# Side-chain changes in a minibinder against LptC

The only tryptophan in the target sequence marks one end of the site, on a strand whose backbone is open to pairing with another protein. The target is the LPS export ABC transporter periplasmic protein LptC from Chlorobiaceae, possibly a single domain of it, and the binder was a 63-residue miniprotein. All structures were predicted, and each effect reported here rests on a computed assessment of the interface, with no measurement behind it.

Target sequence: MPSQESWNVTLVVSDNGRTKTIVSARHAAEYRQGEKQEIRLDGGINVQLINRDGSVTLITAGRGIVHDNQDIEAFDNVVIRSADNTVIRTEHISRSSSNRMIRSDKYVTISGPSRTIRGYGFESDDAMKRYRIFHASGEALSK

Starting binder: DEEDEIFELVRAAYRASGGDFRKITDEDKQAIVRRLRERGRSFVLLIEQDEDGDIRPRFIPFR

The predicted pose of the binder on its target:
């Protein structure tokens, strides 16, 4: 049973004073068990990851979880868009706050201006400047 | 107190935007971010918009 519920929310997630993530959602439910807590979000979520260079990675999904160690998960029609317009589509991601890596074990598509790559699983930094796709296949399309 | 000061910064930025978080100016965003940096610590600032269009900010402490 949630300790509190909120509607039409924006969450500013701060790590030692630095704002790294902004999340919006239609509904948020807070859960506490001892010292562990998490915020479960649904009704559609929008996540802004603020990269160290000031650029923003945008994530949309059906629902998500913000953990008290600032790990974030997103589920259901996950779309990740980088500042350079690389787009990743999958059904689930997790983002570790400790090393700022985004991961999925699910089917993934990665689309750029001239190519689409498909795979099962990926990992990436927040800005999607360095990423790896597992079990990859795909077509490159020239301009 | 400190929380009330932060909440007033958020409310002022929200009102200046015409009631739309997406339209908050970069100047107002930077003022909020700077003040949150001075607060330090790890937390979530949760901002709920009620049916009347007012916002209700509050802090959730994180580890």
């Amino acid at each position: 049973m949630p300790s509190q519920e909120s509607w039409n929310v924006t969450l500013v997630v701060s790590d030692n004073g630095r704002t790294k993530t902004i999340v919006s959602a239609r509904h948020a439910a807070e859960y506490r068990q001892g010292e562990k807590q998490e915020i479960r979000l649904d009704g559609g979520i929008n996540v802004q990851l603020i990269n160290r260079d000031g650029s923003v990675t945008l994530i949309t999904a059906g629902r998500g979880i913000v953990h008290d160690n600032q790990d974030i998960e997103a589920f259901d029609n996950v779309v990740i868009r980088s500042a350079d317009n690389t787009v990743i589509r999958t059904e689930h991601i997790s983002r570790s706050s400790s090393n700022r890596m985004i991961r999925s074990d699910k089917y993934v598509t990665i689309s750029g201006p001239s190519r689409t790559i498909r795979g099962y699983g990926f990992e990436s930094d927040d800005a999607m400047k360095r990423y790896r796709i597992f079990h990859a296949s795909g077509e490159a399309l020239s301009k | 107190d400190e929380e009330d000061e932060i909440f007033e910064l958020v409310r002022a930025a929200y009102r200046a935007s015409g009631g739309d978080f997406r339209k908050i100016t970069d100047e107002d965003k930077q003022a909020i971010v700077r003040r949150l940096r001075e607060r330090g610590r790890s937390f979530v600032l949760l901002i709920e918009q009620d049916e009347d269009g007012d916002i209700r900010p509050r802090f959730i402490p994180f580890r």

In the starting model, the binder's first strand paired with the target's backbone from N8 to S14. Its second strand and tail ran past target E30, Q37 and D68, while its second helix lay near target V12 and G17. Each candidate was built on, and compared with, the best design so far, called the current lead.

## V44I

The first candidate lengthened binder V44, which sat in the first strand against target L11, V13 and I39. Predicted affinity fell. Isoleucine kept L11 and V13 but lost I39, and binder F62 parted from target Q37. The extra carbon probably fitted this hydrophobic patch poorly.

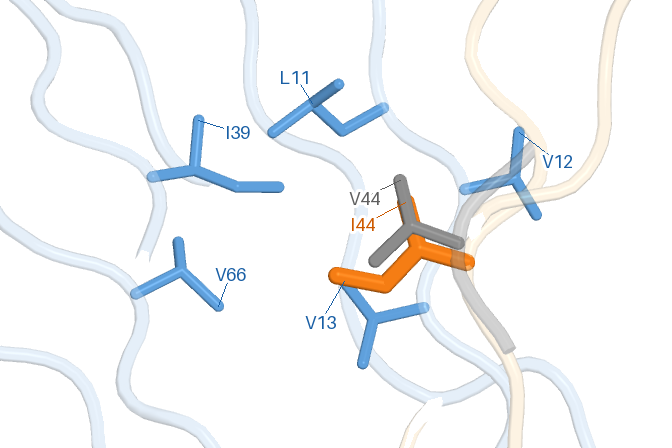
V44I beside target L11, V13 and I39, with the old side chain gray, the new one orange and target residues blue. In every panel, a dashed line is a polar contact in that particular model; the discussion ignores those that don't recur across predictions.

## F43Y

Next along the strand, binder F43 rested on target S14 and paired with its backbone. With tyrosine here, the modelled interaction got weaker. The new residue only grazed target V12, V13 and S14, and nearby hydrogen bonds to N16 and G17 disappeared. Accommodating the hydroxyl may have loosened this end of the pairing.

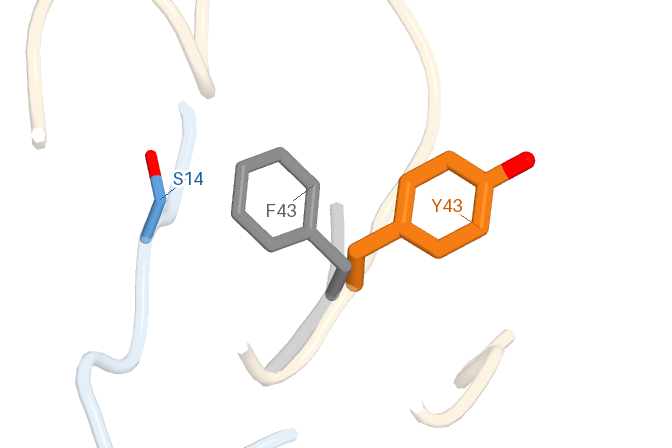
F43Y with target S14.

## E48R

Binder E48, near the strand's other end, touched target S6 and hydrogen-bonded to the backbone of W7. Reversing its charge lowered predicted affinity sharply. Arginine reached target Q4 and S6 but missed the W7 bond, and binder R58 lost its bond to S6. A new positive charge near R58 may have unsettled both side chains.

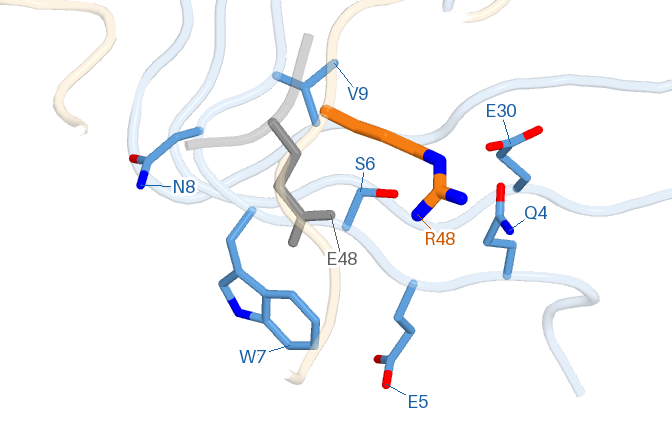
E48R among target Q4, S6, W7 and E30.

## S42N

At the start of the first strand, binder S42 hydrogen-bonded to target Q70 and the backbone of N16. Asparagine made the modelled interaction stronger, and this candidate became the current lead. It kept the N16 bond and gave up Q70. The amide may suit this loop's geometry better, though the contacts do not explain the gain.

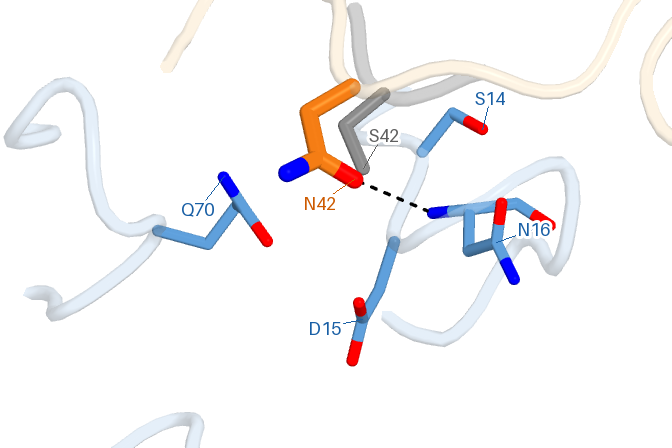
S42N near target D15, N16 and Q70.

## R37D

Binder R37, in the second helix, formed a backbone hydrogen bond with target G17 and lay close to the like charge of R18. Predicted affinity dropped when it became aspartate. The acid touched R18 and bonded to T19, but the G17 bond went, as did binder R41's backbone bonds to N16 and G17. Holding that loop apparently mattered more than relieving the repulsion.

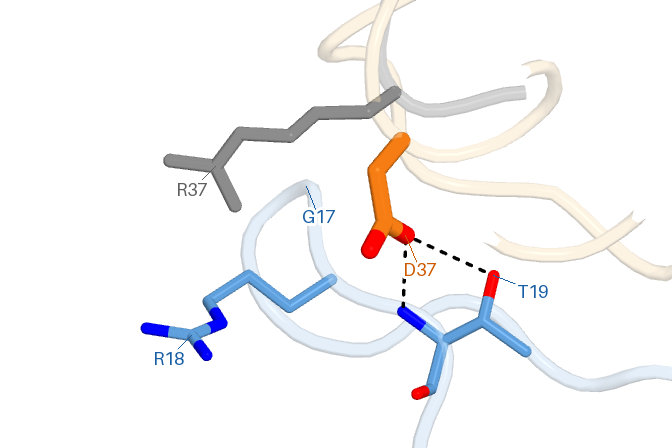
R37D alongside target G17, R18 and T19.

## P61T

In the second strand, the backbone of binder P61 hydrogen-bonded to target Q37. Threonine left the modelled interaction much weaker. It made only glancing contact with Q37, and backbone bonds to the distant target N16 and G17 were also lost. Proline's rigidity may have helped to set the whole binder in position.

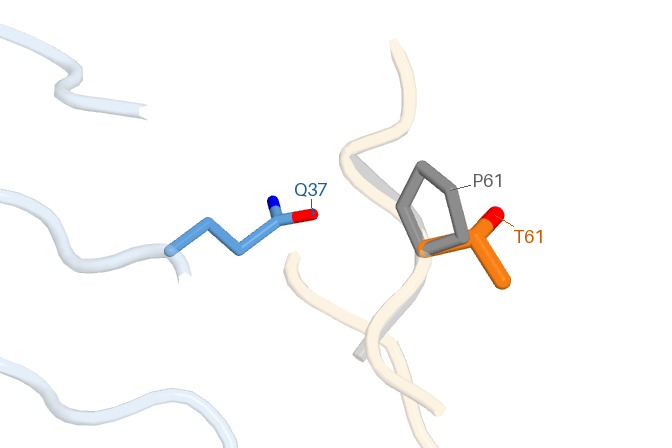
P61T with target Q37.

## I60N

Binder I60, also in the second strand, lay against target E30. Its change to asparagine brought a steep fall in predicted affinity. The complex could not be placed with confidence, so no new contacts can be described. A small polar group presumably could not replace isoleucine's shape and nonpolar surface.

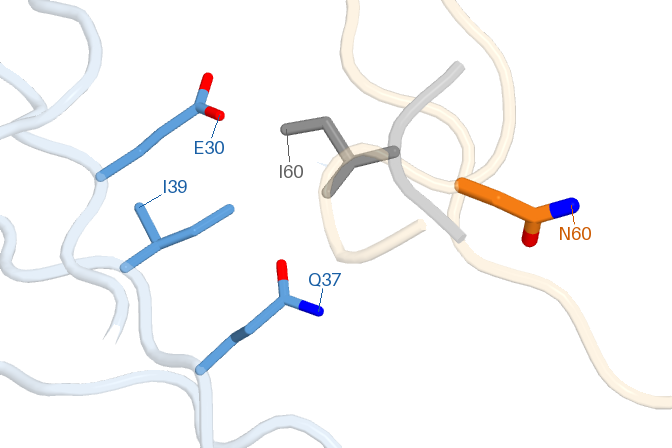
I60N with target E30, Q37 and I39.

## L46R

This candidate put arginine in place of binder L46, which covered target V9 and L11 from the middle of the first strand. The modelled interaction weakened greatly. Arginine retained L11, bonded to S6 and formed a salt bridge with E30, but binder V44 came away from target V13 and I39. The polar gains probably could not repay the disruption of hydrophobic packing.

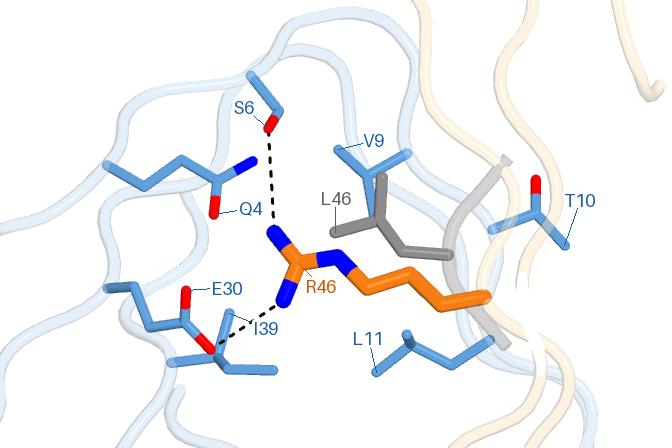
L46R among target S6, V9, L11 and E30.

## N42H

The current lead's N42, hydrogen-bonded to the backbone of target N16, was changed to histidine. Predicted affinity fell a long way. The ring leaned on N16 and bonded to Q70, while backbone bonds from binder R37 to target G17 and from R41 to N16 broke. Histidine seemed too bulky for a place that accepted serine and asparagine.

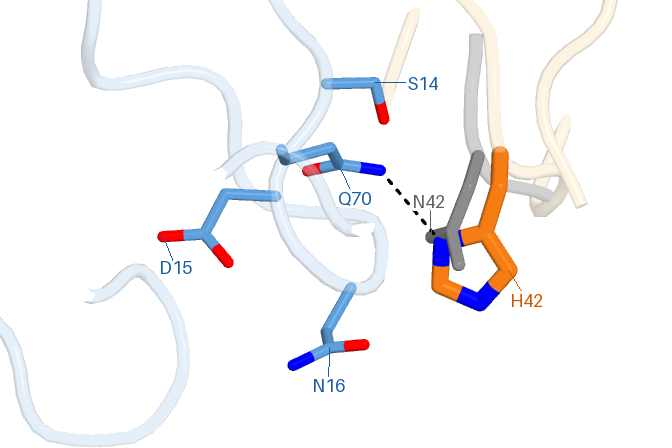
N42H near target D15, N16 and Q70.

## V33F

Binder V33, in the second helix, only brushed target T19. With phenylalanine, predicted affinity rose, and S42N/V33F became the current lead. The ring settled against T19, probably spanning a gap that valine was too short to fill. Threonine, though polar, offers a methyl group for such contact.

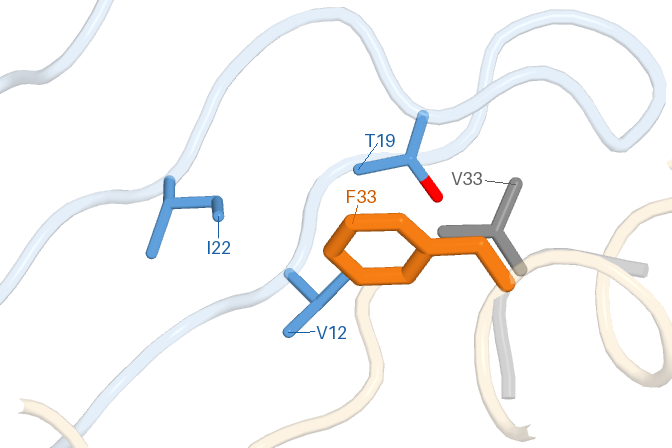
V33F with target V12, T19 and I22.

## V44I in the S42N/V33F background

Binder V44, still against target L11, V13 and I39, was again changed to isoleucine. The modelled interaction got weaker. Once more I39 was lost; binder F33 also moved from target T19 to V12, K20 and I22, and R37 left G17. The same result in both backgrounds suggested a close fit around valine.

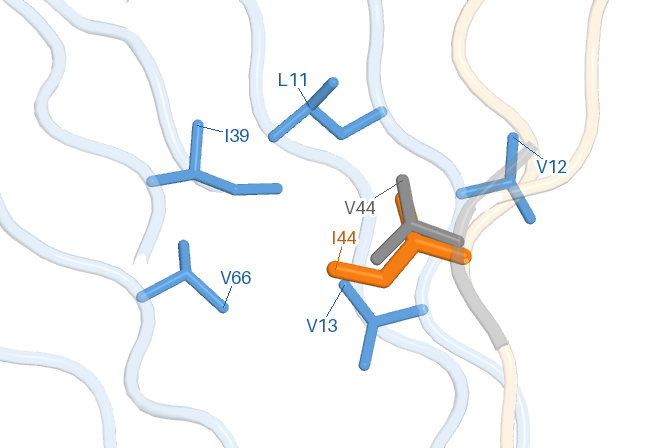
V44I in the later background, beside target L11, V13 and I39.

## L36I

In the current lead, binder L36 of the second helix lay at the fringe of target V12, G17 and T19. Isoleucine reduced predicted affinity. It made firmer contact with V12 and S14, but binder F33 slid off T19 and backbone bonds to N16 and G17 were lost. Branching nearer the backbone may have shifted the helix.

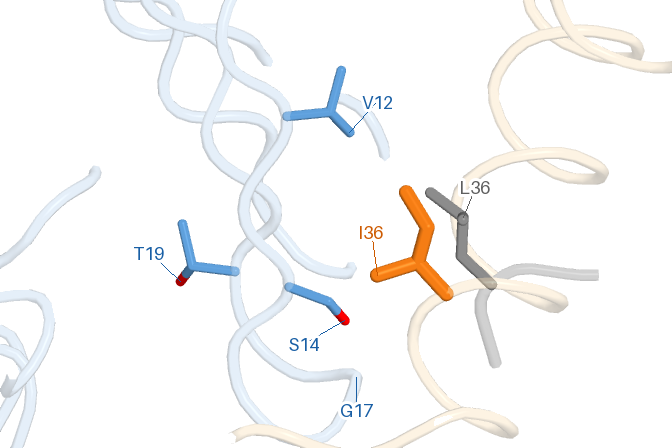
L36I with target V12, S14, G17 and T19.

## I60L

Binder I60, the residue against target E30, was next changed to its isomer leucine. A large drop in predicted affinity followed. Leucine touched both E30 and I39, while binder V44 lost I39 and may have been displaced. Together with I60N, this implied a need for isoleucine's particular shape, since hydrophobicity alone was insufficient.

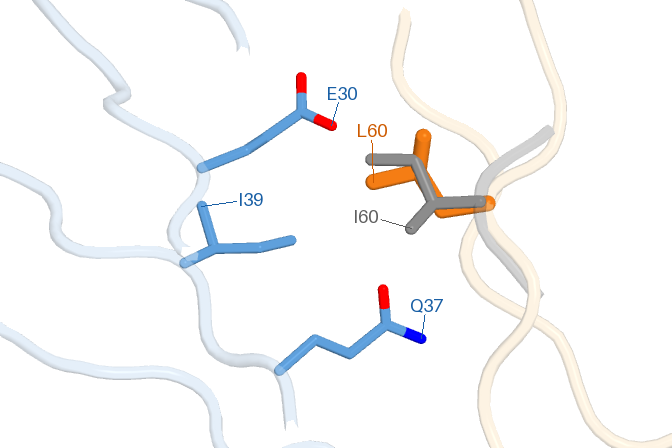
I60L with target E30, Q37 and I39.

## F62E

In the binder's tail, F62 nestled among target Q37, I39, V66, H67 and D68. Glutamate weakened the modelled interaction. It found no lasting partner, and the flanking binder residues P61 and R63 lost their hydrogen bonds to Q37 and D68. An acid was probably ill suited to a partly hydrophobic pocket bordered by aspartate.

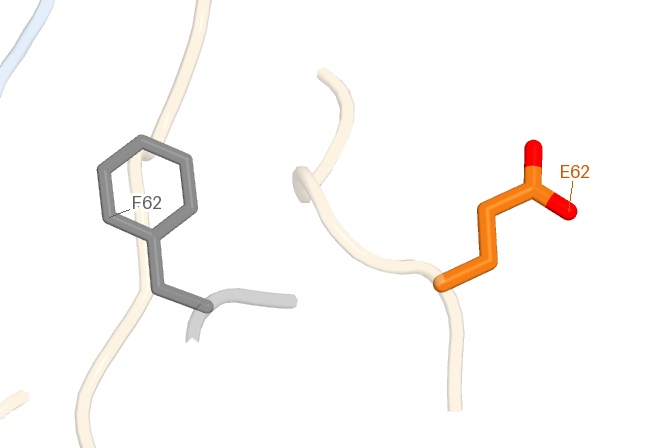
F62E, with the old binder laid onto the new pose and no target residue near enough to be drawn.

## F62Y

Another candidate changed the same pocket-filling F62 to tyrosine. Predicted affinity declined. The ring touched target Q37, D68 and Q70 but no longer I39, V66 or H67, and binder R63 let go of D68. As with glutamate, added polarity seemed to draw the side chain away from the pocket's nonpolar part.

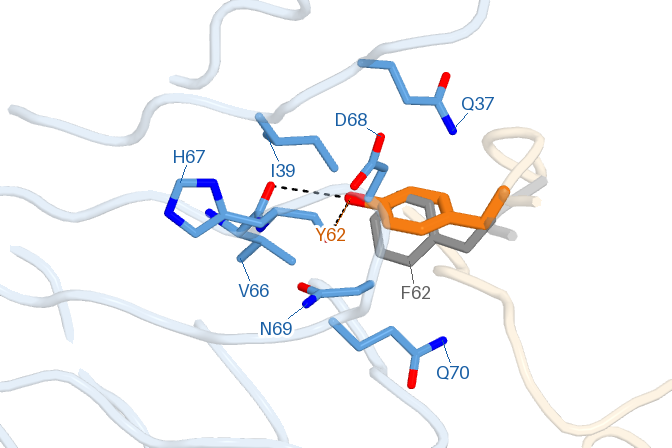
F62Y among target Q37, I39, V66, H67, D68 and Q70.

## Y14R

Binder Y14, in the first helix, had only marginal contact with target T10. Arginine made the modelled interaction far weaker. It held no consistent target contact, and binder F21 lost target I22, which F33 now touched. These small shifts hardly explain so large an effect, although tyrosine may have supported the binder's own fold.

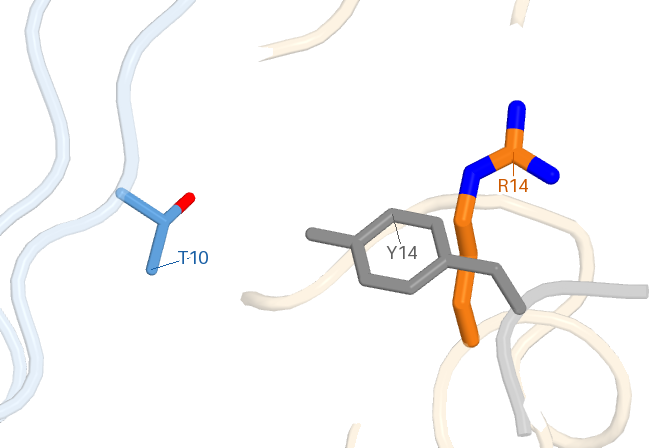
Y14R with target T10.

## R41N

Binder R41, in the loop before the first strand, hydrogen-bonded through its backbone to target S14, N16 and G17. With asparagine, predicted affinity was essentially unchanged, and the current lead was retained. All these bonds survived, most likely because they did not involve the side chain.

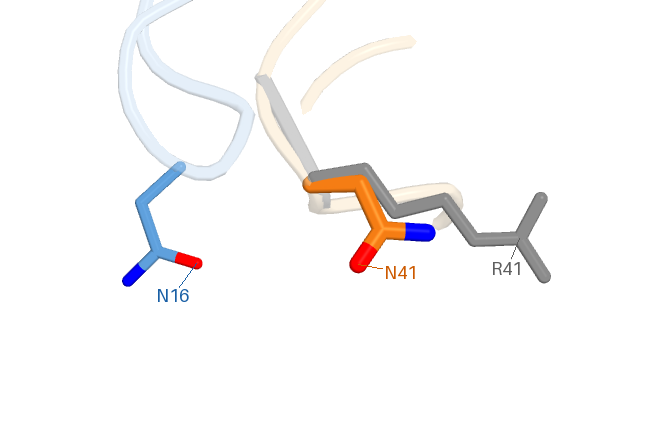
R41N with target N16.

## The final design

The best design overall was S42N/V33F. Its modelled interaction was far stronger than that of the starting binder, and its interface was predicted with confidence.

Final binder: DEEDEIFELVRAAYRASGGDFRKITDEDKQAIFRRLRERGRNFVLLIEQDEDGDIRPRFIPFR

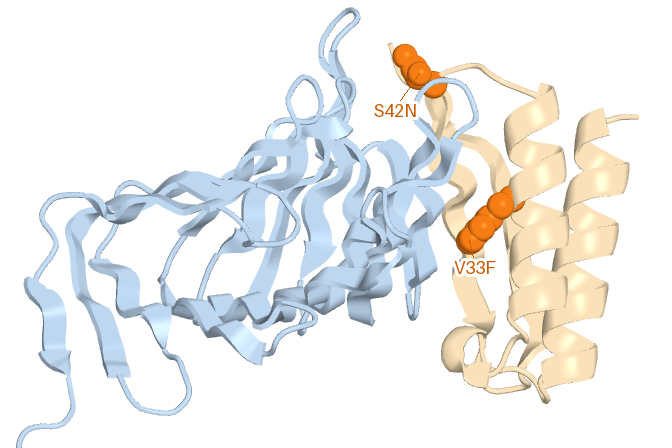
The whole final complex, with the target pale blue, the binder pale orange and the side chains that differ from the start as orange spheres.

## What the predictions favored

The predicted interface rested on backbone pairing of binder F43, L45, I47 and Q49 with target S14, V12, T10 and N8. Binder R37, R41 and N42 extended it to the N16–G17 loop, whose hydrogen bonds were lost in many candidates predicted to be weaker. Arginine was preferred to aspartate at binder position 37 and a small polar amide at 42, while 41 accepted either arginine or asparagine.

Around target L11, V13, E30 and I39, the predictions favored closely fitted nonpolar side chains: binder V44, L46, I60 and F62, with P61 apparently steadying the second strand. Phenylalanine also suited position 43 against target S14 and position 33 against T19. Near the tryptophan, binder E48 bonded to the W7 backbone, and R58, itself never varied, linked target S6 and E30. Binder Y14 and L36 were worth keeping despite their light contacts.

The changes to avoid were charge or polarity in the hydrophobic patch, hydroxyls on F43 or F62, a bulky ring at 42, charge reversal at 48, and even modest reshaping at 36, 44 or 60. A new salt bridge or hydrogen bond did not raise predicted affinity when it came at the cost of existing packing or backbone pairing.